The target was the molybdopterin synthase small subunit from an unclassified Candidatus Bathyarchaeota archaeon.

Target sequence: MFDLRVKVKAYATIRDAIGASVEVRLHEGASVKDLLNELTRSHGKSSSERVLDQSGGLLPYVKLLVNGRDIDLLNRLETKLKDGDEVALFPPVGGG

Starting antibody Fv, with the heavy chain (HC) and light chain (LC) each numbered sequentially: VH: EVQLAESGGGLVQPGGSLRLSCAASGFTFSSYDMHWVRQVTGNGLEWVSTILSGGITFYSDSVKGRFTVSRENAKNALFLQINGLRAGDTAVYYCAREVEDSTTYIDLWGRGTLVTVSS VL: DIQMTQSPSSLSASLGDRVTITCRASQTVRNYLNWYQQKPGKAPKLLIYGASNLHIGVPSRFSGSGSGTDFTLTISSLQPEDFATYYCQQIYNIWSRTFGQGTRLEIK

Predicted starting complex, target first:
């Protein structure tokens, strides 16, 4: 069941995997974790490999912003999303 | 000729450790995501761990911190280091290959290797 | 984690019967729902992938349907070799791949 629409803006190597901008539909109550899951299922495993470390956590230099706010200041991967939210993804510079 | 073969199971005391191995043959191992799935005798299947072709790992909550999945692509081998073993870890452990083709599924299972934790 | 609930837990049926097994996910898994058959002492075997796609070599009496949260496996005419336990599995969530608890099918 898809109740939310979230716009994802991707930069650098993430842009290569999913394009510069994509709309993702998520279930009610979805988190950033669910967003990354949907991107992987819609665009292949390379999208998650560019943002996750070997233990499934966010890579140290990757920035993920929800409406301009870094999720490190929120609830990290468990940060809840709302309909119309804009998410920006910045991978490590140099493809990494 | 495409197959998976698990080994390294055995009898172990609580708190002990084992290293399970899975040998892959007949396919390009490095291209596939791999899983460990276990089954307590007479009970259902339980996902244990996943390792993606790119090396990212995931674990069920029941094994996090105790189990470590790894792969050696040059040897066509998948491994599961199982530490801090408890009675609840007694099970047959299966190695499984994931295929992505329109959707995602496990198309190949090994025969399993039995881990018994003495009580 | 996405919880997978199968119904019934066990069932007895006669040869030639139409058998239906259901699987419900606690949240959407889209069509990333697989069905496996396991006979005693053997490893599981893939039957259905993507909710409704018959894996190669699986008899056409097996079929799958559903999407989102509610899924069904159907055996149109039960054969003696269909005695087994059947598992659904979601593989939508990259953080975990969960199985239903299984449905044991007994043939009378």
């Amino acid at each position: 069941m898809f109740d939310l629409r979230v716009k994802v803006k991707a930069y650098a190597t993430i842009r290569d995997a999913i394009g510069a901008s994509v709309e993702v539909r998520l279930h009610e109550g979805a988190s950033v974790k669910d967003l990354l899951n949907e991107l992987t299922r819609s665009h292949g495993k390379s999208s998650s490999e560019r943002v996750l470390d070997q233990s499934g956590g966010l890579l140290p230099y990757v920035k993920l912003l929800v409406n301009g706010r870094d999720i490190d200041l929120l609830n990290r991967l468990e940060t809840k999303l709302k309909d119309g939210d804009e998410v920006a993804l910045f991978p490590p510079v140099g493809g990494g | 000729e495409v197959q998976l073969a698990e080994s390294g199971g055995g009898l172990v005391q609580p708190g002990g450790s084992l290293r399970l191995s899975c040998a892959a043959s007949g396919f390009t191992f490095s291209s596939y995501d791999m899983h460990w799935v276990r089954q307590v005798t007479g009970n259902g299947l339980e996902w244990v761990s996943t390792i993606l072709s790119g090396g990212i790992t995931f674990y069920s909550d029941s094994v996090k911190g105790r189990f470590t999945v790894s792969r050696e692509n040059a040897k066509n081998a998948l491994f599961l280091q199982i530490n801090g073993l408890r009675a609840g870890d007694t099970a047959v452990y299966y190695c499984a290959r994931e295929v992505e083709d329109s959707t995602t599924y496990i198309d190949l299972w090994g025969r399993g290797t039995l881990v018994t934790v003495s009580s | 984690d996405i919880q997978m609930t199968q119904s019934p837990s066990s069932l007895s049926a006669s040869l030639g019967d139409r058998v239906t097994i259901t699987c419900r996910a606690s949240q959407t898994v889209r069509n990333y729902l697989n069905w496996y058959q396991q006979k005693p002492g053997k490893a599981p075997k893939l039957l259905i992938y993507g909710a409704s796609n018959l894996h190669i070599g699986v008899p056409s009496r097996f079929s799958g349907s559903g999407s989102g949260t509610d899924f069904t496996l159907t055996i149109s005419s039960l054969q003696p070799e269909d005695f087994a336990t059947y598992y659904c599995q979601q593989i939508y969530n990259i953080w975990s791949r969960t199985f239903g608890q299984g449905t044991r099918l007994e043939i009378k």

All structures and outcomes here were computed, and no affinity was measured.

## Mutant 1: HC I56L and LC R30Q

HC I56 packed against target E49, and LC R30 formed a salt bridge with target E38. The double mutant was predicted to bind less avidly than the parent sequence, and it had no reliable pose. Glutamine cannot supply arginine's charge, a plausible cost, but the two edits were not separated here.

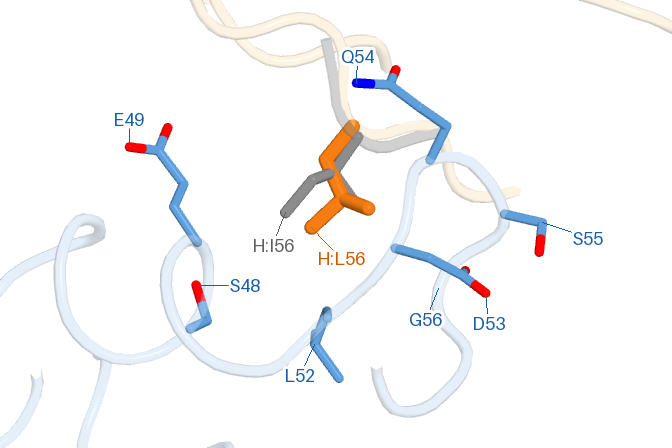
HC I56L overlaid on the parent pose near target E49 and L52, with the old side chain gray, the new one orange and target residues blue. Only one of the repeated predictions is pictured each time, with dashes for its possible hydrogen bonds; the text follows the consensus of the predictions, so the two can differ.

## Mutant 2: HC E98R and LC N93D

HC E98 had no consistent target contact, while LC N93 only grazed target N37 and R41. With both edits, the parent sequence remained the better predicted binder. The model could not place the mutant confidently, and such sparse original contacts did not explain why.

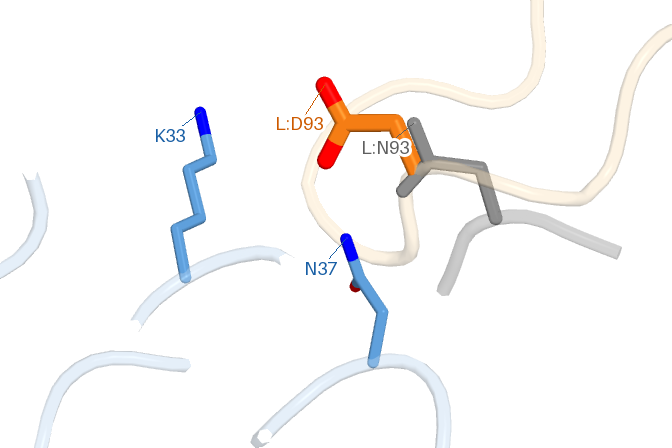
LC N93D with target K33 and N37.

## Mutant 3: HC T104R and LC Y92F

HC T104 brushed target R41. LC Y92 packed against that arginine, hydrogen-bonded to target E38, and used its backbone to bond with target N37 and R41. Predicted affinity came out lower, with no dependable pose. Losing the tyrosine hydroxyl may have hurt, as may adding a positive charge near target R41.

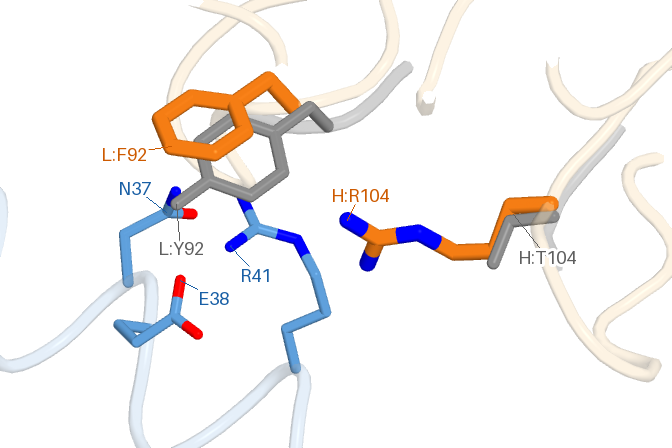
LC Y92F and HC T104R with target N37, E38 and R41.

## Mutant 4: HC I56E and LC N93K

HC I56 rested on target E49, and LC N93 lay at the fringe of target N37 and R41. Modelled binding was worse than that of the parent sequence, and the pose was uncertain. Each edit risked repulsion, bringing glutamate toward glutamate or lysine toward arginine.

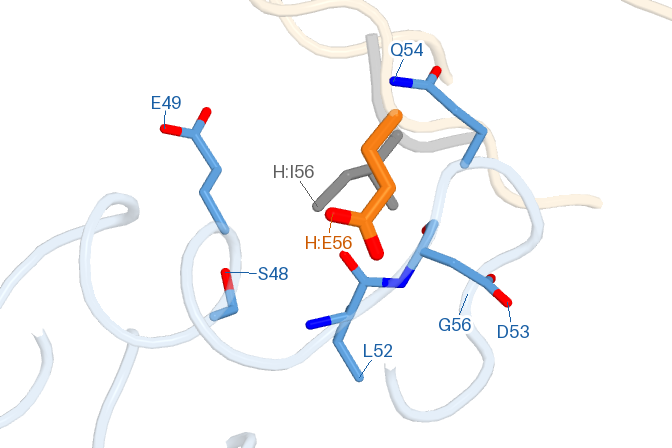
HC I56E overlaid on the parent pose near target S48, E49 and L52.

## Mutant 5: HC D33W and LC I91Q

HC D33 packed against target K45 and formed a salt bridge with it, while the LC I91 backbone hydrogen-bonded to target R41. The predictions gave reason to expect weaker binding. No convincing pose emerged. Trading a charge partner for bulky tryptophan was a likely cost, though LC I91Q could also have contributed.

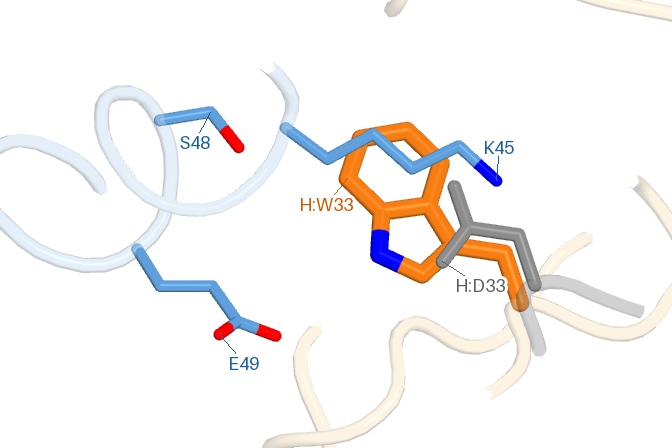
HC D33W with target K45, S48 and E49.

## Mutant 6: HC E100R and LC Y92H

HC E100 made a second salt bridge to target K45, and LC Y92 engaged target N37, E38 and R41. With these edits, the binder was expected to underperform the parent sequence. Its placement was unresolved. The charge reversal could have repelled target K45, and histidine may have been too short to stand in for tyrosine.

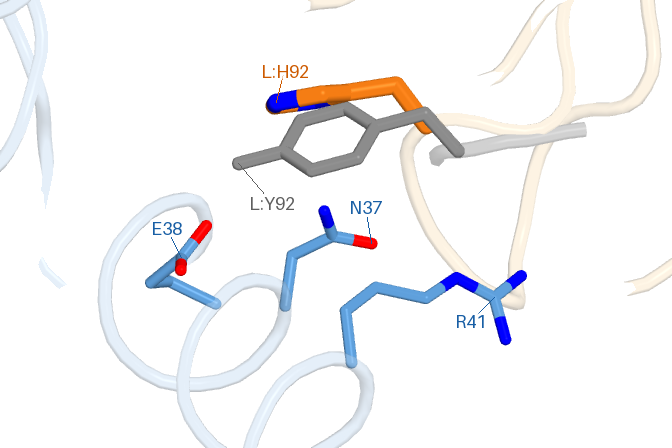
LC Y92H overlaid on the parent pose near target N37, E38 and R41.

## Mutant 7: HC T104N and LC Y32F

HC T104 had only marginal contact with target R41, whereas LC Y32 packed against it and hydrogen-bonded to its backbone. This mutant was predicted to bind more avidly, and it became the parent sequence. HC N104 remained peripheral, and LC F32 kept the packing without the hydrogen bond. That bond was apparently dispensable, but the contacts did not explain the gain.

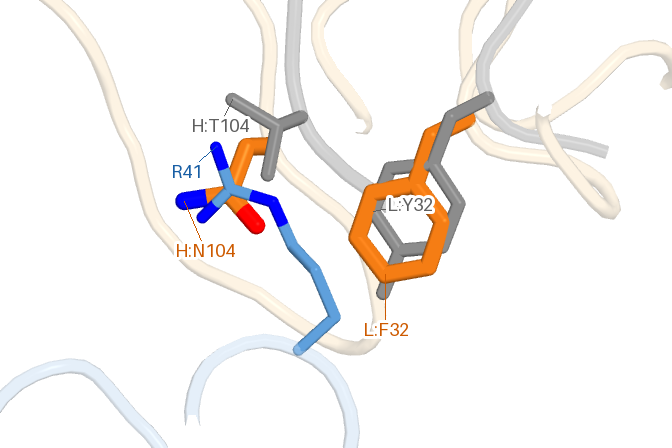
LC Y32F and HC T104N with target R41.

## Mutant 8: LC Y92R

LC Y92, in the third light-chain binding loop, stacked against target R41 and hydrogen-bonded to target N37, E38 and R41. This single edit left the parent sequence as the far better predicted binder. No trustworthy pose was found. Arginine might have paired with target E38, but it also removed the ring and put a like charge beside target R41.

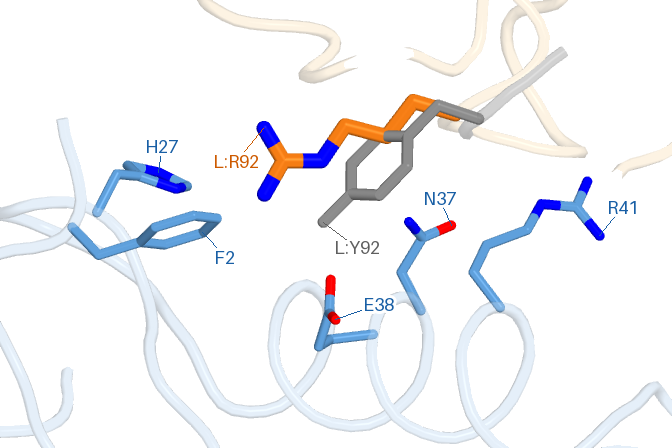
LC Y92R overlaid on the parent pose near target N37, E38 and R41.

## Mutant 9: LC Y92Q

The same tyrosine, spanning target E38 and R41, was changed to a neutral amide. Computed affinity fell sharply, again without a settled pose. Charge repulsion therefore could not be the whole story at this position. Glutamine can form hydrogen bonds, but probably lacked tyrosine's reach and broad packing face.

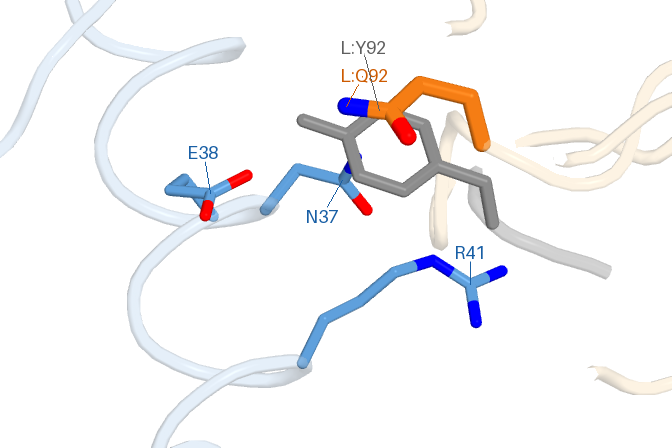
LC Y92Q with target N37, E38 and R41.

## Mutant 10: HC L52F and HC T57P

In the second heavy-chain binding loop, HC L52 skimmed target S48 and E49, and HC T57 hydrogen-bonded to the backbone of target Q54. Predicted binding was better than that of the parent sequence, so both edits were kept.

HC F52 now packed against target K45 and E49, and HC P57 traded the hydrogen bonds for packing on target Q54 and S55. HC F58 reached target L52, while HC K64 approached the like-charged target K33. LC W95 gained a backbone bond to target K33 but lost contacts with target N37 and G56. A larger ring and a stiffer loop may have improved the fit, though neither edit was tested alone.

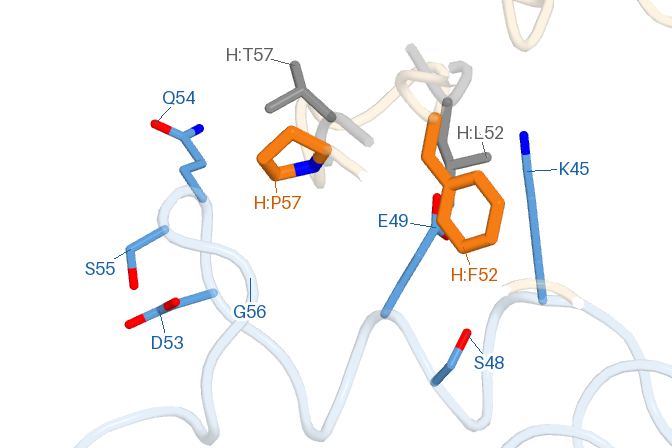
HC T57P and HC L52F with target K45, E49, Q54 and S55.

## Mutant 11: HC S31D and LC Y92K

HC S31 made no lasting target contact, while LC Y92 still held target N37, E38 and R41. The model pointed to much weaker binding. HC D31 also made no steady contact. LC K92 retained the backbone bonds and formed a salt bridge with target E38, but lost the packing on target R41. Together with the earlier substitutions, this suggested that a charge pair was a poor substitute for tyrosine's ring and hydroxyl.

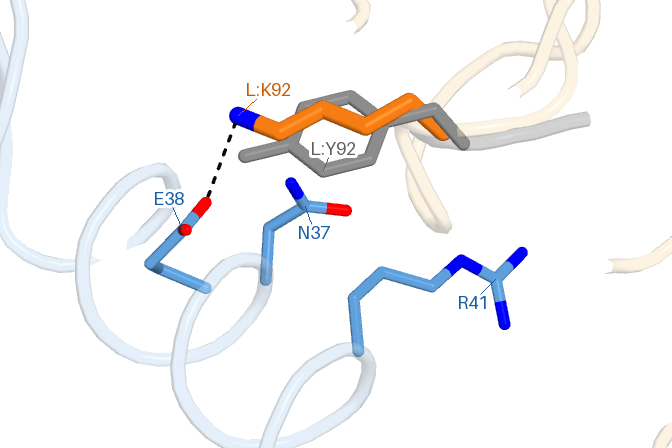
LC Y92K with target N37, E38 and R41.

## Mutant 12: HC I56N and LC R30H

HC I56 now packed against target E49 and L52, and LC R30 paired with target E38 and hydrogen-bonded to target S42. Carrying both edits, the binder was expected to fall far short of the parent sequence. HC N56 bonded to the backbone of target L52 and D53, while LC H30 hardly reached target E38. The new hydrogen bonds seemingly could not repay the lost packing and salt bridge.

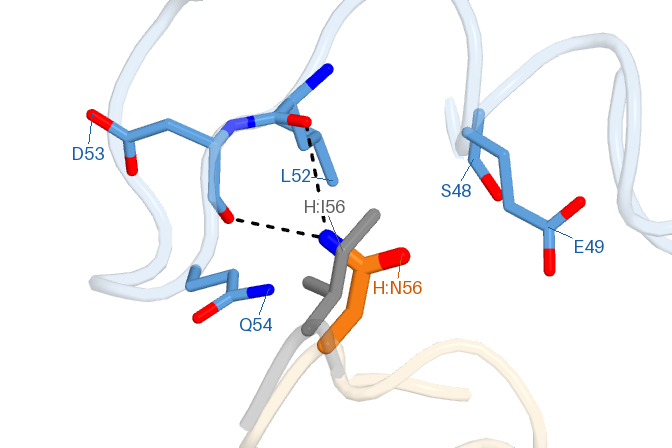
HC I56N with target E49, L52 and D53.

## Mutant 13: HC I56Y and HC P57I

HC I56 sat against target E49 and L52, and HC P57 against target Q54 and S55. The mutant was predicted to bind far less avidly than the parent sequence, and could not be positioned with confidence. Tyrosine may have crowded the site, or removing proline may have loosened the loop.

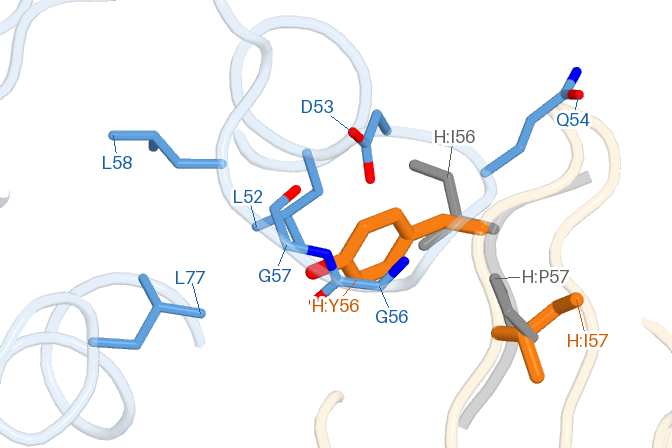
HC I56Y and HC P57I overlaid on the parent pose near target L52, D53 and Q54.

## Mutant 14: LC N93T

LC N93 made only glancing contact with target N37 and R41. After this edit, the parent sequence was the stronger predicted binder by a wide margin. The mutant had no clear pose, and the contacts offered no explanation. Asparagine may have helped shape the loop for its neighbors, LC Y92 and I94, which would also fit the aspartate and lysine mutants.

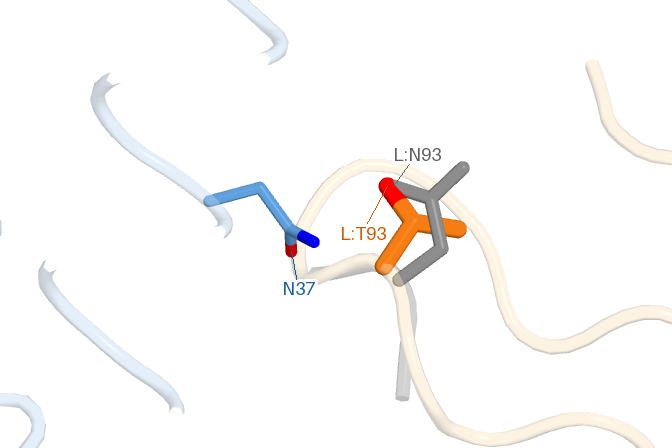
LC N93T with target N37.

## Mutant 15: HC I56L

HC I56 packed against target E49 and L52, and this time it was changed alone. Predicted affinity rose, and the edit joined the parent sequence. Leucine kept both contacts and added target S48, while the HC G55 backbone gained a hydrogen bond to target Q54. Moving the side-chain branch outward probably improved the fit. This cast suspicion on LC R30Q in mutant 1, although the parent sequence had changed since then.

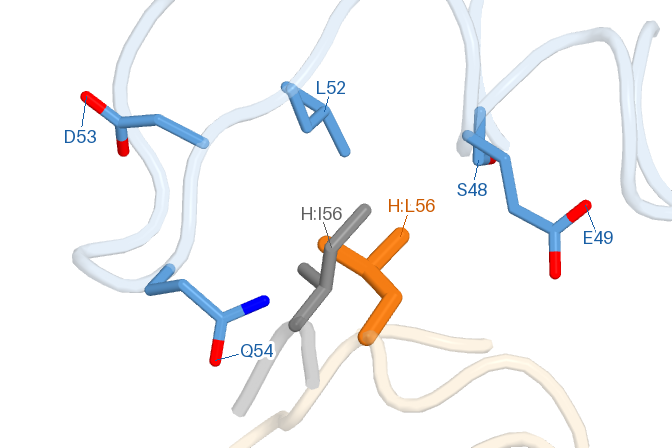
HC I56L with target S48, E49, L52 and Q54.

## Mutant 16: HC S53N and HC N104T

HC S53 hydrogen-bonded to target K45, and HC N104 lightly touched target R41. Modelled binding was on par with that of the parent sequence, and the edits were not kept. Both new residues preserved those contacts, though LC Y92 lost its backbone bond to target N37. Either small polar option seemed acceptable at each position, unless two effects cancelled.

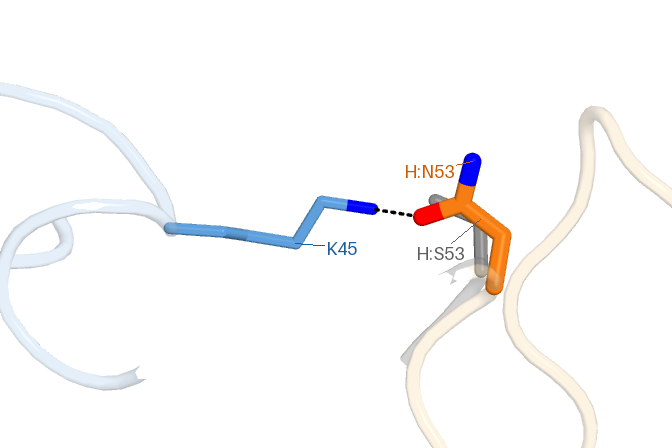
HC S53N with target K45.

## The final design and what the predictions favored

Mutant 15 was the best overall, carrying HC L52F, I56L, T57P and T104N plus LC Y32F. It had a confidently modelled interface and was predicted to bind far better than the starting antibody.

Final sequence: VH: EVQLAESGGGLVQPGGSLRLSCAASGFTFSSYDMHWVRQVTGNGLEWVSTIFSGGLPFYSDSVKGRFTVSRENAKNALFLQINGLRAGDTAVYYCAREVEDSTNYIDLWGRGTLVTVSS VL: DIQMTQSPSSLSASLGDRVTITCRASQTVRNFLNWYQQKPGKAPKLLIYGASNLHIGVPSRFSGSGSGTDFTLTISSLQPEDFATYYCQQIYNIWSRTFGQGTRLEIK

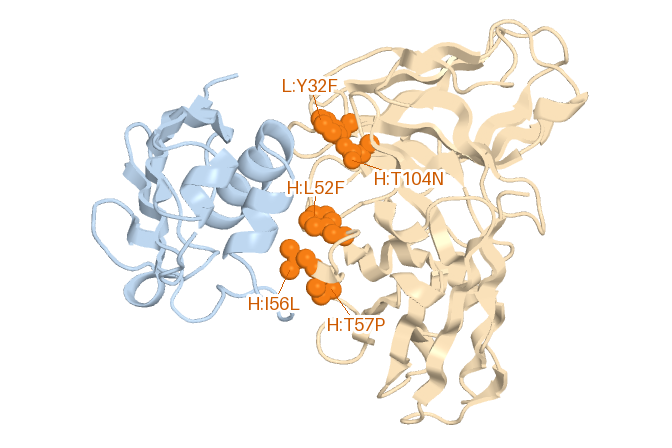
The final complex, with the target pale blue, the binder pale orange and side chains that differ from the start as orange spheres.

On the light chain, the predictions favored aromatic rings at LC 32 and 92 against target R41. Phenylalanine sufficed at LC 32, but every mutant that replaced LC Y92 fared worse, as did every one that replaced LC N93. LC I94 and W95 supplied further packing and hydrogen bonds along the target helix from K33 to T40.

On the heavy chain, they favored phenylalanine at HC 52 over target K45 and E49, leucine at HC 56 against target S48, E49 and L52, and proline at HC 57 beside target Q54. A small polar residue at HC 53 suited target K45.

The favored designs also kept two salt bridges, HC D33 with target K45 and LC R30 with target E38, though neither was tested in isolation. The patterns to avoid, mostly inferred from paired edits, were breaking those bridges, adding positive charge near target R41 or K45, and putting polar or oversized side chains at HC 56.